The binder covers a surface of the target, a DUF2283 domain-containing protein, built from beta strands and adjoining loops. Acidic side chains lie there among isoleucines, threonines and aromatic rings. The binder is a 93-residue minibinder that meets this surface mainly with its third and fourth helices.

Target sequence: MKRAITYDQTIDIGYIYLLPVGIGTIKETIELDVNECVNVDIDKEGRVAGLELFAEETKVLKHAPVYEDELSLRFTDQEVLSTYHLSGIEFLFSTPDHEGLIGFTIVDPLRYNIKKKTRKNRFEWSKRFFQTIVSLH

Starting binder sequence: NREITQQIIAGLREILALNAQELKESANDYIALAQGAIAFVQREGLTDDDLVMRLNKLLQVSQQSRDSDDPDAIRRFWKRARRYSKRIIRRLQ

Every structure described here, and every gain, loss or absence of change, is computed rather than measured. Each trial makes one or more replacements in the baseline, meaning the best design so far, which at first is the starting binder.

Problem 1. The binder's Arg83, on helix 4, rests against the target's Ile11 and Phe54. What does R83Y do?

Solution. Predicted affinity decreases, and the baseline stays. The variant cannot be placed reliably on the target, so its contacts offer no explanation. A ring might seem suited to these nonpolar neighbours, but in this background it does not stand in for arginine.

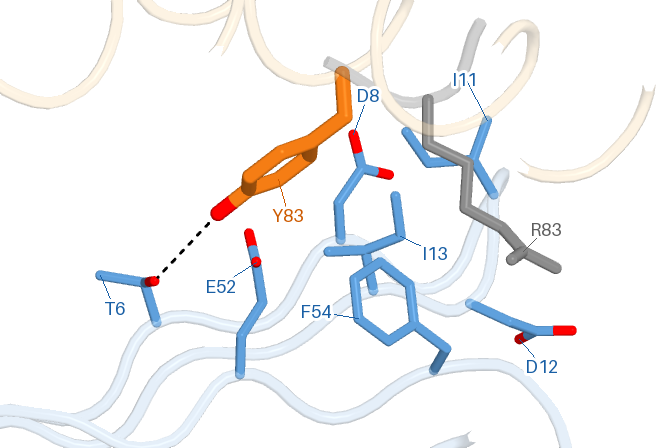
R83Y, with the old side chain gray, the new one orange and target residues, including Ile11 and Phe54, blue. Throughout, dashed lines are the polar contacts of just the one model drawn; the text counts only contacts that most of the models share.

Problem 2. The binder's Lys57, on helix 3, forms salt bridges with target Asp41 and Glu52 and a hydrogen bond with Thr29. Its Tyr84, on helix 4, lies against target Ile13 and Phe54 and hydrogen-bonds to Glu52. How do K57E and Y84Q fare together?

Solution. The variant ranks far lower and is dropped. No dependable binding arrangement emerges. Glutamate probably repels the acids that lysine paired with, while glutamine gives up the aromatic surface. Either could account for the loss.

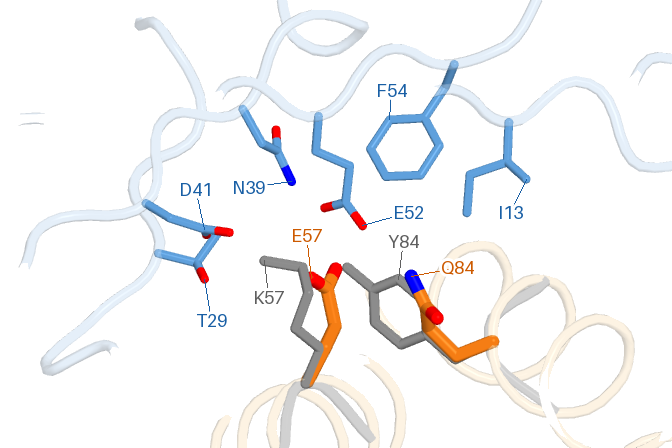
K57E and Y84Q, overlaid on the baseline's pose, near target Asp41, Glu52 and Phe54.

Problem 3. K57L changes the same lysine, and R76V replaces a helix 4 arginine that pairs with target Glu31 and Glu36. What follows?

Solution. The pair is predicted to be strongly deleterious and is not kept. The binder's position becomes uncertain. Both replacements put hydrocarbon where a positive charge met target carboxylates, which plausibly leaves those acids without partners.

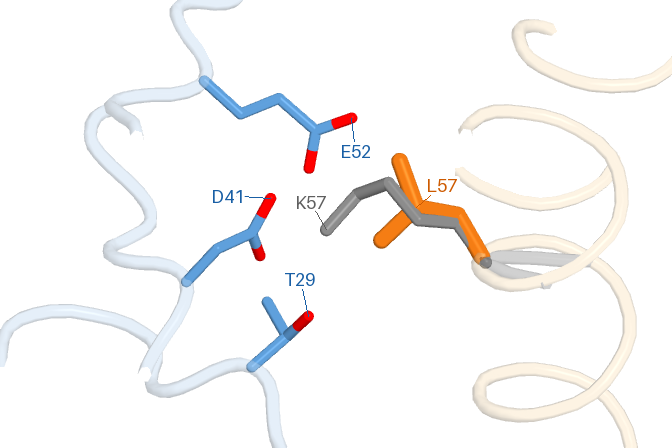
K57L, overlaid on the baseline's pose, beside target Thr29, Asp41 and Glu52.

Problem 4. On binder helix 3, Met53 leans on target Tyr15 and Gln64 grazes target Thr29. On helix 4, Arg90 forms a salt bridge with target Asp8. What is the effect of M53W, Q64E and R90N?

Solution. Predicted affinity decreases sharply, so the baseline holds. The modelled complex is too uncertain to read. Tryptophan may be too bulky, glutamate adds negative charge near an acidic surface, and asparagine cannot form a salt bridge, but these effects cannot be separated.

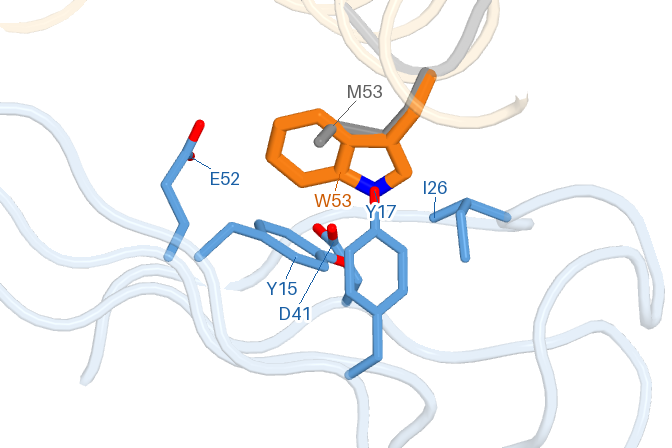
M53W, overlaid on the baseline's pose, among target Tyr15, Tyr17 and Ile26.

Problem 5. R90K alone exchanges the binder's partner for target Asp8 for another basic residue. How does it rank?

Solution. It ranks higher, and Lys90 enters the baseline. The lysine keeps the salt bridge, hydrogen-bonds to target Thr10 and lies against Ile11. Elsewhere, binder Lys57 shifts its packing from target Glu52 to Asp41. The smaller charged tip at position 90 seems to fit the target's nearby loop better.

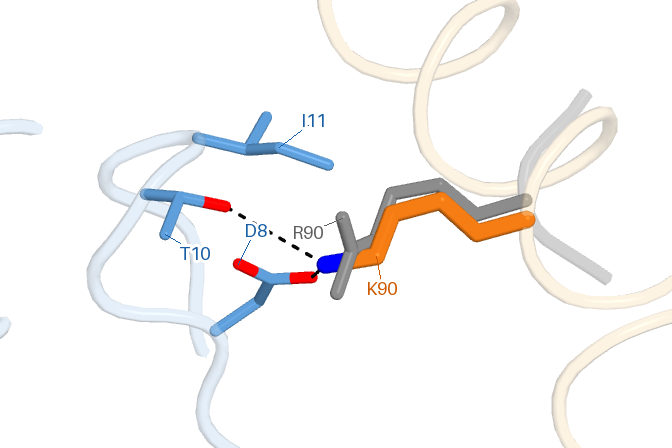
R90K with target Asp8, Thr10 and Ile11.

Problem 6. On binder helix 3, Asp50 only brushes target Thr6 and Tyr17, and Val52 contacts target Ile23. On helix 4, Arg87 pairs with target Asp8 and touches Ile11. What comes of D50E, V52H and R87F?

Solution. Predicted affinity increases greatly, and all three are carried forward. Binder Glu50 hydrogen-bonds to target Thr6 and Tyr17, binder His52 stays against target Ile23, and binder Phe87 covers target Ile11 and Ile13. The binder's Met53 trades target Val21 for Tyr17 and Ile26, while its Ile38 and Gln42 leave target Ile23. Glutamate's extra reach and a ring over the isoleucines are both plausible causes, though no replacement is tested alone.

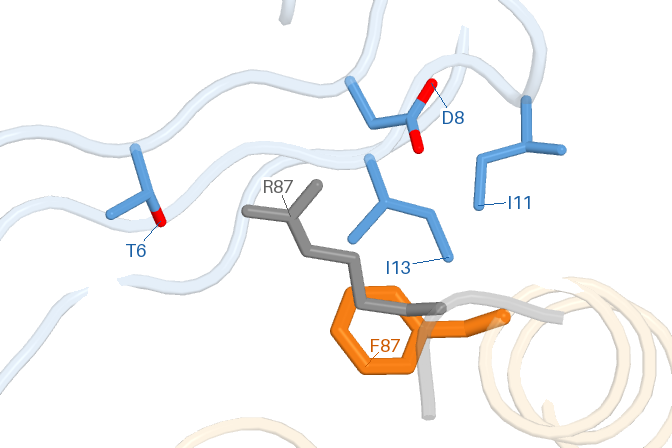
R87F with target Asp8, Ile11 and Ile13.

Problem 7. The binder's Tyr84 now sits against target Glu52 and Phe54, still hydrogen-bonded to the glutamate. How does Y84K compare?

Solution. It is computed to be highly unfavorable, and tyrosine stays. The variant finds no well-defined seat on the target. Lysine could in principle pair with the glutamate, so the result suggests that charge cannot substitute for a rigid ring with a well-placed hydroxyl.

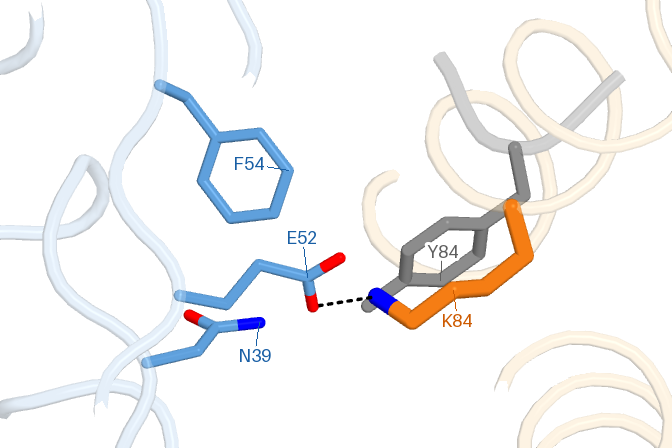
Y84K with target Asn39, Glu52 and Phe54.

Problem 8. The binder's Met53 nestles among target Tyr15, Tyr17 and Ile26. What happens with M53E?

Solution. The design ranks far lower and is set aside. No trustworthy complex is obtained. Burying a carboxylate among these largely nonpolar side chains would strip it of water with little compensation, a cost that methionine avoids.

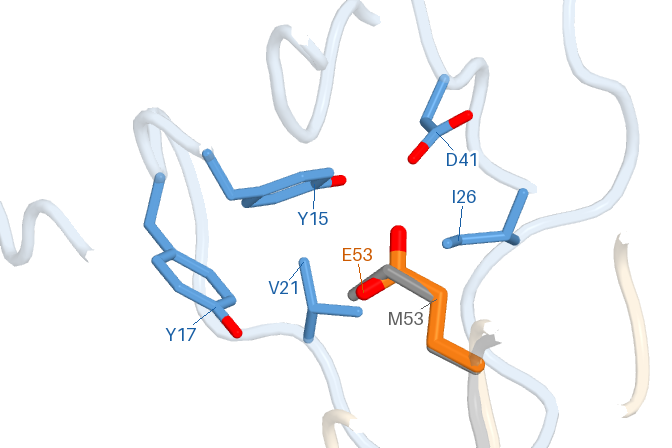
M53E, overlaid on the baseline's pose, near target Tyr15, Tyr17 and Ile26.

Problem 9. The binder's Arg76 lies along target Glu31 and Glu36, forming a salt bridge with the former. What does R76N change?

Solution. The replacement is predicted to be deleterious, and arginine remains. Asparagine hydrogen-bonds to both glutamates, and binder Lys57 gains a hydrogen bond to target Thr29, but the salt bridge at position 76 is gone. Neutral hydrogen bonds appear to be worth less here than an opposite charge.

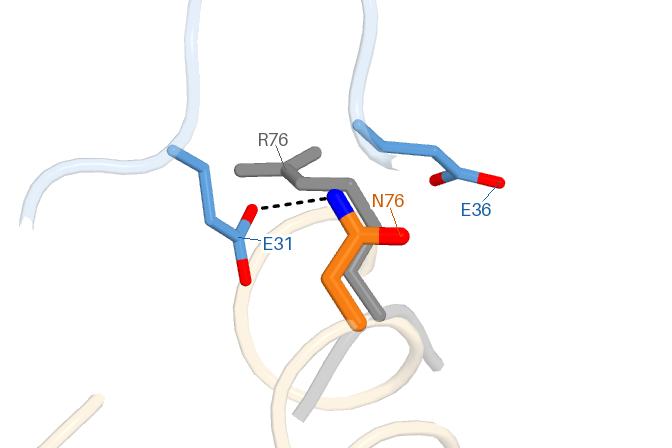
R76N with target Glu31 and Glu36.

Problem 10. The binder's Arg54, on helix 3, makes a salt bridge with target Glu52. Where does R54E rank?

Solution. It ranks far lower than the baseline, which is retained. How the variant would sit is unresolved. The likely cause is charge reversal, which turns attraction to the target's glutamate into repulsion.

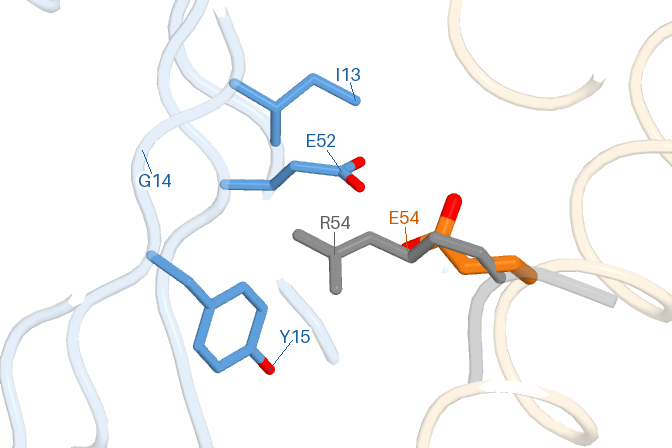
R54E with target Ile13, Tyr15 and Glu52.

Problem 11. Binder Arg54 pairs with target Glu52, binder Arg83 contacts target Phe54, and binder Lys86, on helix 4, just reaches target Ile11. What results from R54K, R83Y and K86H?

Solution. The combination is computed to be unfavorable and is not adopted. Binder Lys54 keeps the salt bridge, Tyr83 keeps the contact with target Phe54, and His86 settles against target Ile11. Among other shifts, binder Arg80 reaches target Phe54, while binder Glu50 loses its bond to target Tyr17 and binder Phe87 leaves target Ile13. These mixed changes do not clearly explain the decline.

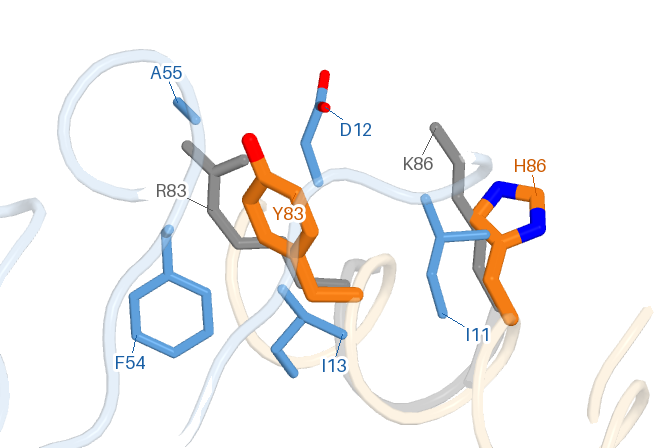
R83Y and K86H with target Ile11, Asp12 and Phe54.

Problem 12. The binder's Arg54 and its helix 4 residue Arg80 form salt bridges with target Glu52 and Glu31, respectively. How do R54M and R80M perform?

Solution. There is a large decrease in predicted affinity, and both arginines stay. The variant has no reliable placement. Methionine retains much of arginine's length but none of its charge, suggesting that at least one of these positions needs the charge.

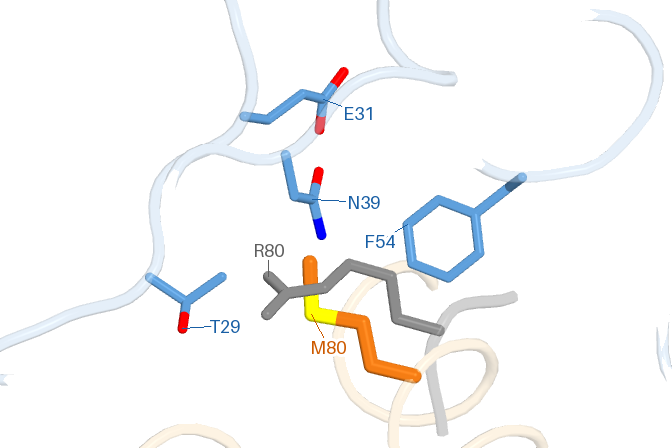
R80M with target Glu31, Asn39 and Phe54.

Problem 13. R83K replaces the binder arginine that rests on target Phe54. What is the outcome?

Solution. The variant ranks lower, leaving the baseline unchanged. Lysine touches target Ile11 and Phe54 and hydrogen-bonds to the Ile11 backbone. Some contacts also appear elsewhere, but binder Glu50 and Met53 lose interactions with target Tyr17, and binder Lys79 loses its salt bridge to target Glu36. Those losses may outweigh the gains.

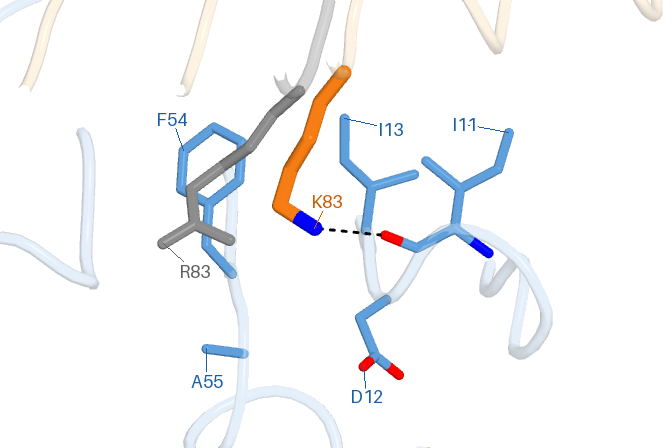
R83K with target Ile11, Asp12 and Phe54.

Problem 14. The binder's Gln60, on helix 3, skims target Thr29, while its Arg76 and Arg80 both pair with target Glu31. What do Q60T, R76K and R80E do together?

Solution. They are predicted to be strongly deleterious, and none is kept. Binder Thr60 makes no lasting contact, Lys76 preserves its salt bridge, and Glu80 hydrogen-bonds to target Asn39 instead of pairing with Glu31. Binder Met53, Lys79 and Phe87 also lose contacts. An acid at position 80, close to the target's acids, is the likeliest cause, though it is not isolated.

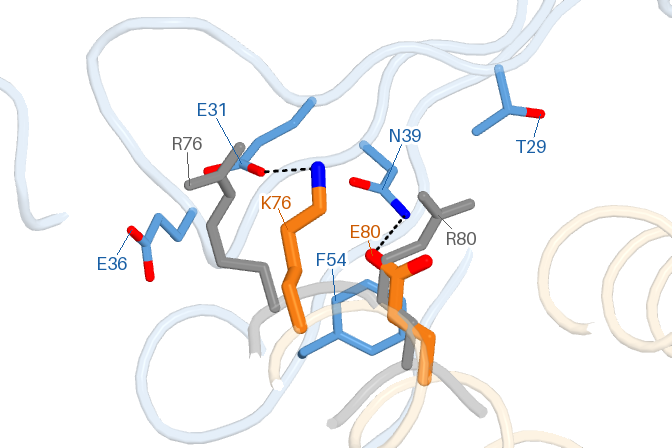
R80E and R76K with target Glu31, Glu36 and Asn39.

Problem 15. Y84A puts a methyl group in place of the binder side chain that meets target Glu52 and Phe54. How does the design respond?

Solution. Predicted affinity decreases steeply, and the baseline stands. No convincing binding geometry is found. Alanine supplies neither broad packing nor a hydrogen bond, and together with the lysine result this points to a need for tyrosine's ring, its hydroxyl or both.

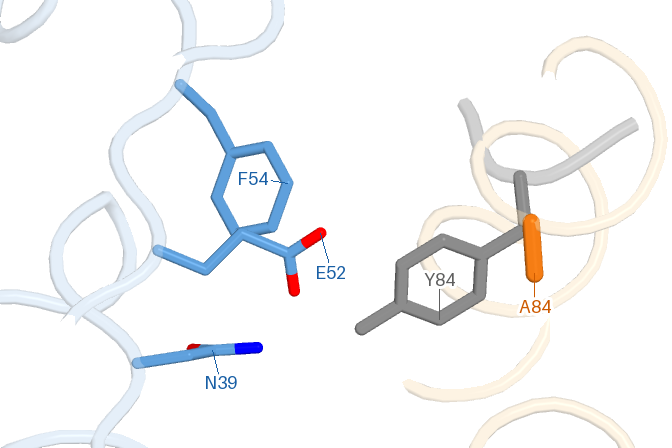
Y84A with target Asn39, Glu52 and Phe54.

Problem 16. Binder Arg80 pairs with target Glu31, and binder Arg83 lies on target Phe54. What is the effect of R80K with R83Y?

Solution. The pair is predicted to be beneficial and joins the baseline. Binder Lys80 keeps the salt bridge, hydrogen-bonds to target Asn39 and the Glu36 backbone, and touches Phe54. Binder Tyr83 lies against target Asp12 and Phe54. The binder's Lys57 and Gln60 gain bonds to target Thr29, although contacts with target Tyr17 are lost and binder Phe87 leaves target Ile11. Since R83Y ranks lower in its earlier settings, its value may depend on its neighbours, but neither replacement is tested alone on this baseline.

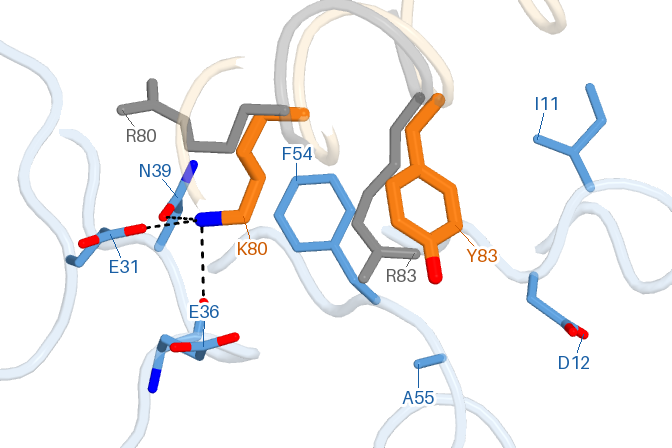
R80K and R83Y with target Asp12, Glu31, Glu36, Asn39 and Phe54.

Problem 17. Y83F removes the hydroxyl from the binder ring beside target Asp12 and Phe54. How does it fare?

Solution. It is predicted to be about neutral, so Tyr83 is retained. Phenylalanine keeps the same neighbours and also touches target Ala55. The hydroxyl apparently contributes little.

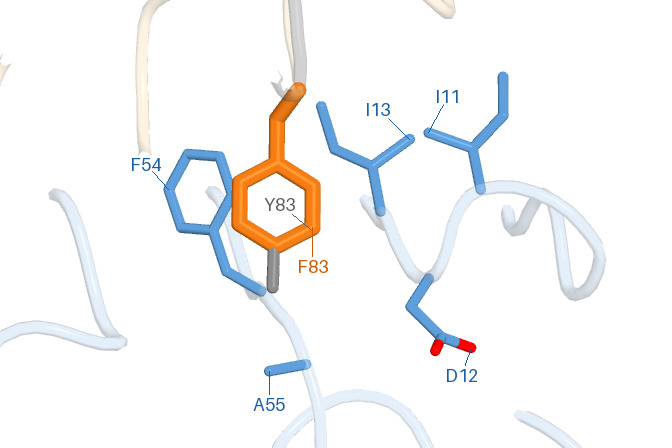
Y83F with target Asp12, Phe54 and Ala55.

The best design is that of trial 16, which ranks far higher than the start and has a confidently predicted interface. It carries D50E, V52H, R80K, R83Y, R87F and R90K.

Final binder sequence: NREITQQIIAGLREILALNAQELKESANDYIALAQGAIAFVQREGLTDDELHMRLNKLLQVSQQSRDSDDPDAIRRFWKKARYYSKFIIKRLQ

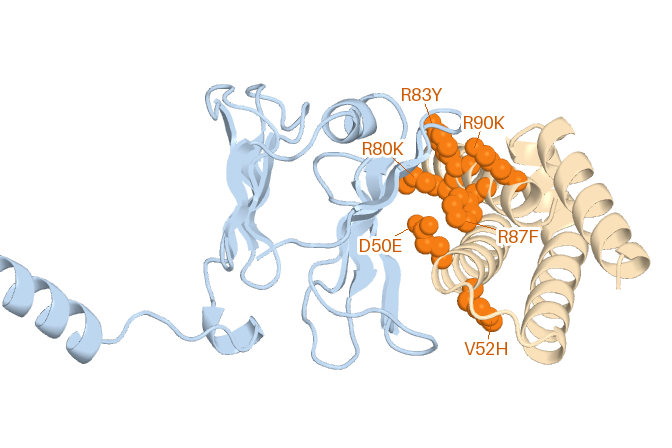
The whole final complex, with the target pale blue, the binder pale orange and side chains that differ from the start as orange spheres.

The predictions favor a binder that meets this target's acids with positive charges: binder Arg54 and Lys57 at target Glu52, with the lysine also reaching Asp41; binder Arg76 and Lys80 at target Glu31; and binder Lys90 at target Asp8. The choice of base matters too, since lysine outranks arginine at position 90 but not at 83.

Among these charges, the predictions favor a flexible nonpolar Met53 against target Tyr15 and Ile26, and an aromatic, hydrogen-bonding Tyr84 against target Ile13, Glu52 and Phe54. With Lys80 present, binder position 83 accepts tyrosine or phenylalanine. Binder Glu50, His52 and Phe87 are supported only as a group, with Glu50 at target Thr6 and His52 at target Ile23 in the final interface.

The clearest things to avoid in the binder are acids at 53 or 54, a short neutral side chain at 76, and loss of the tyrosine at 84. Combined replacements also argue against removing or reversing the charge at 57 and 80.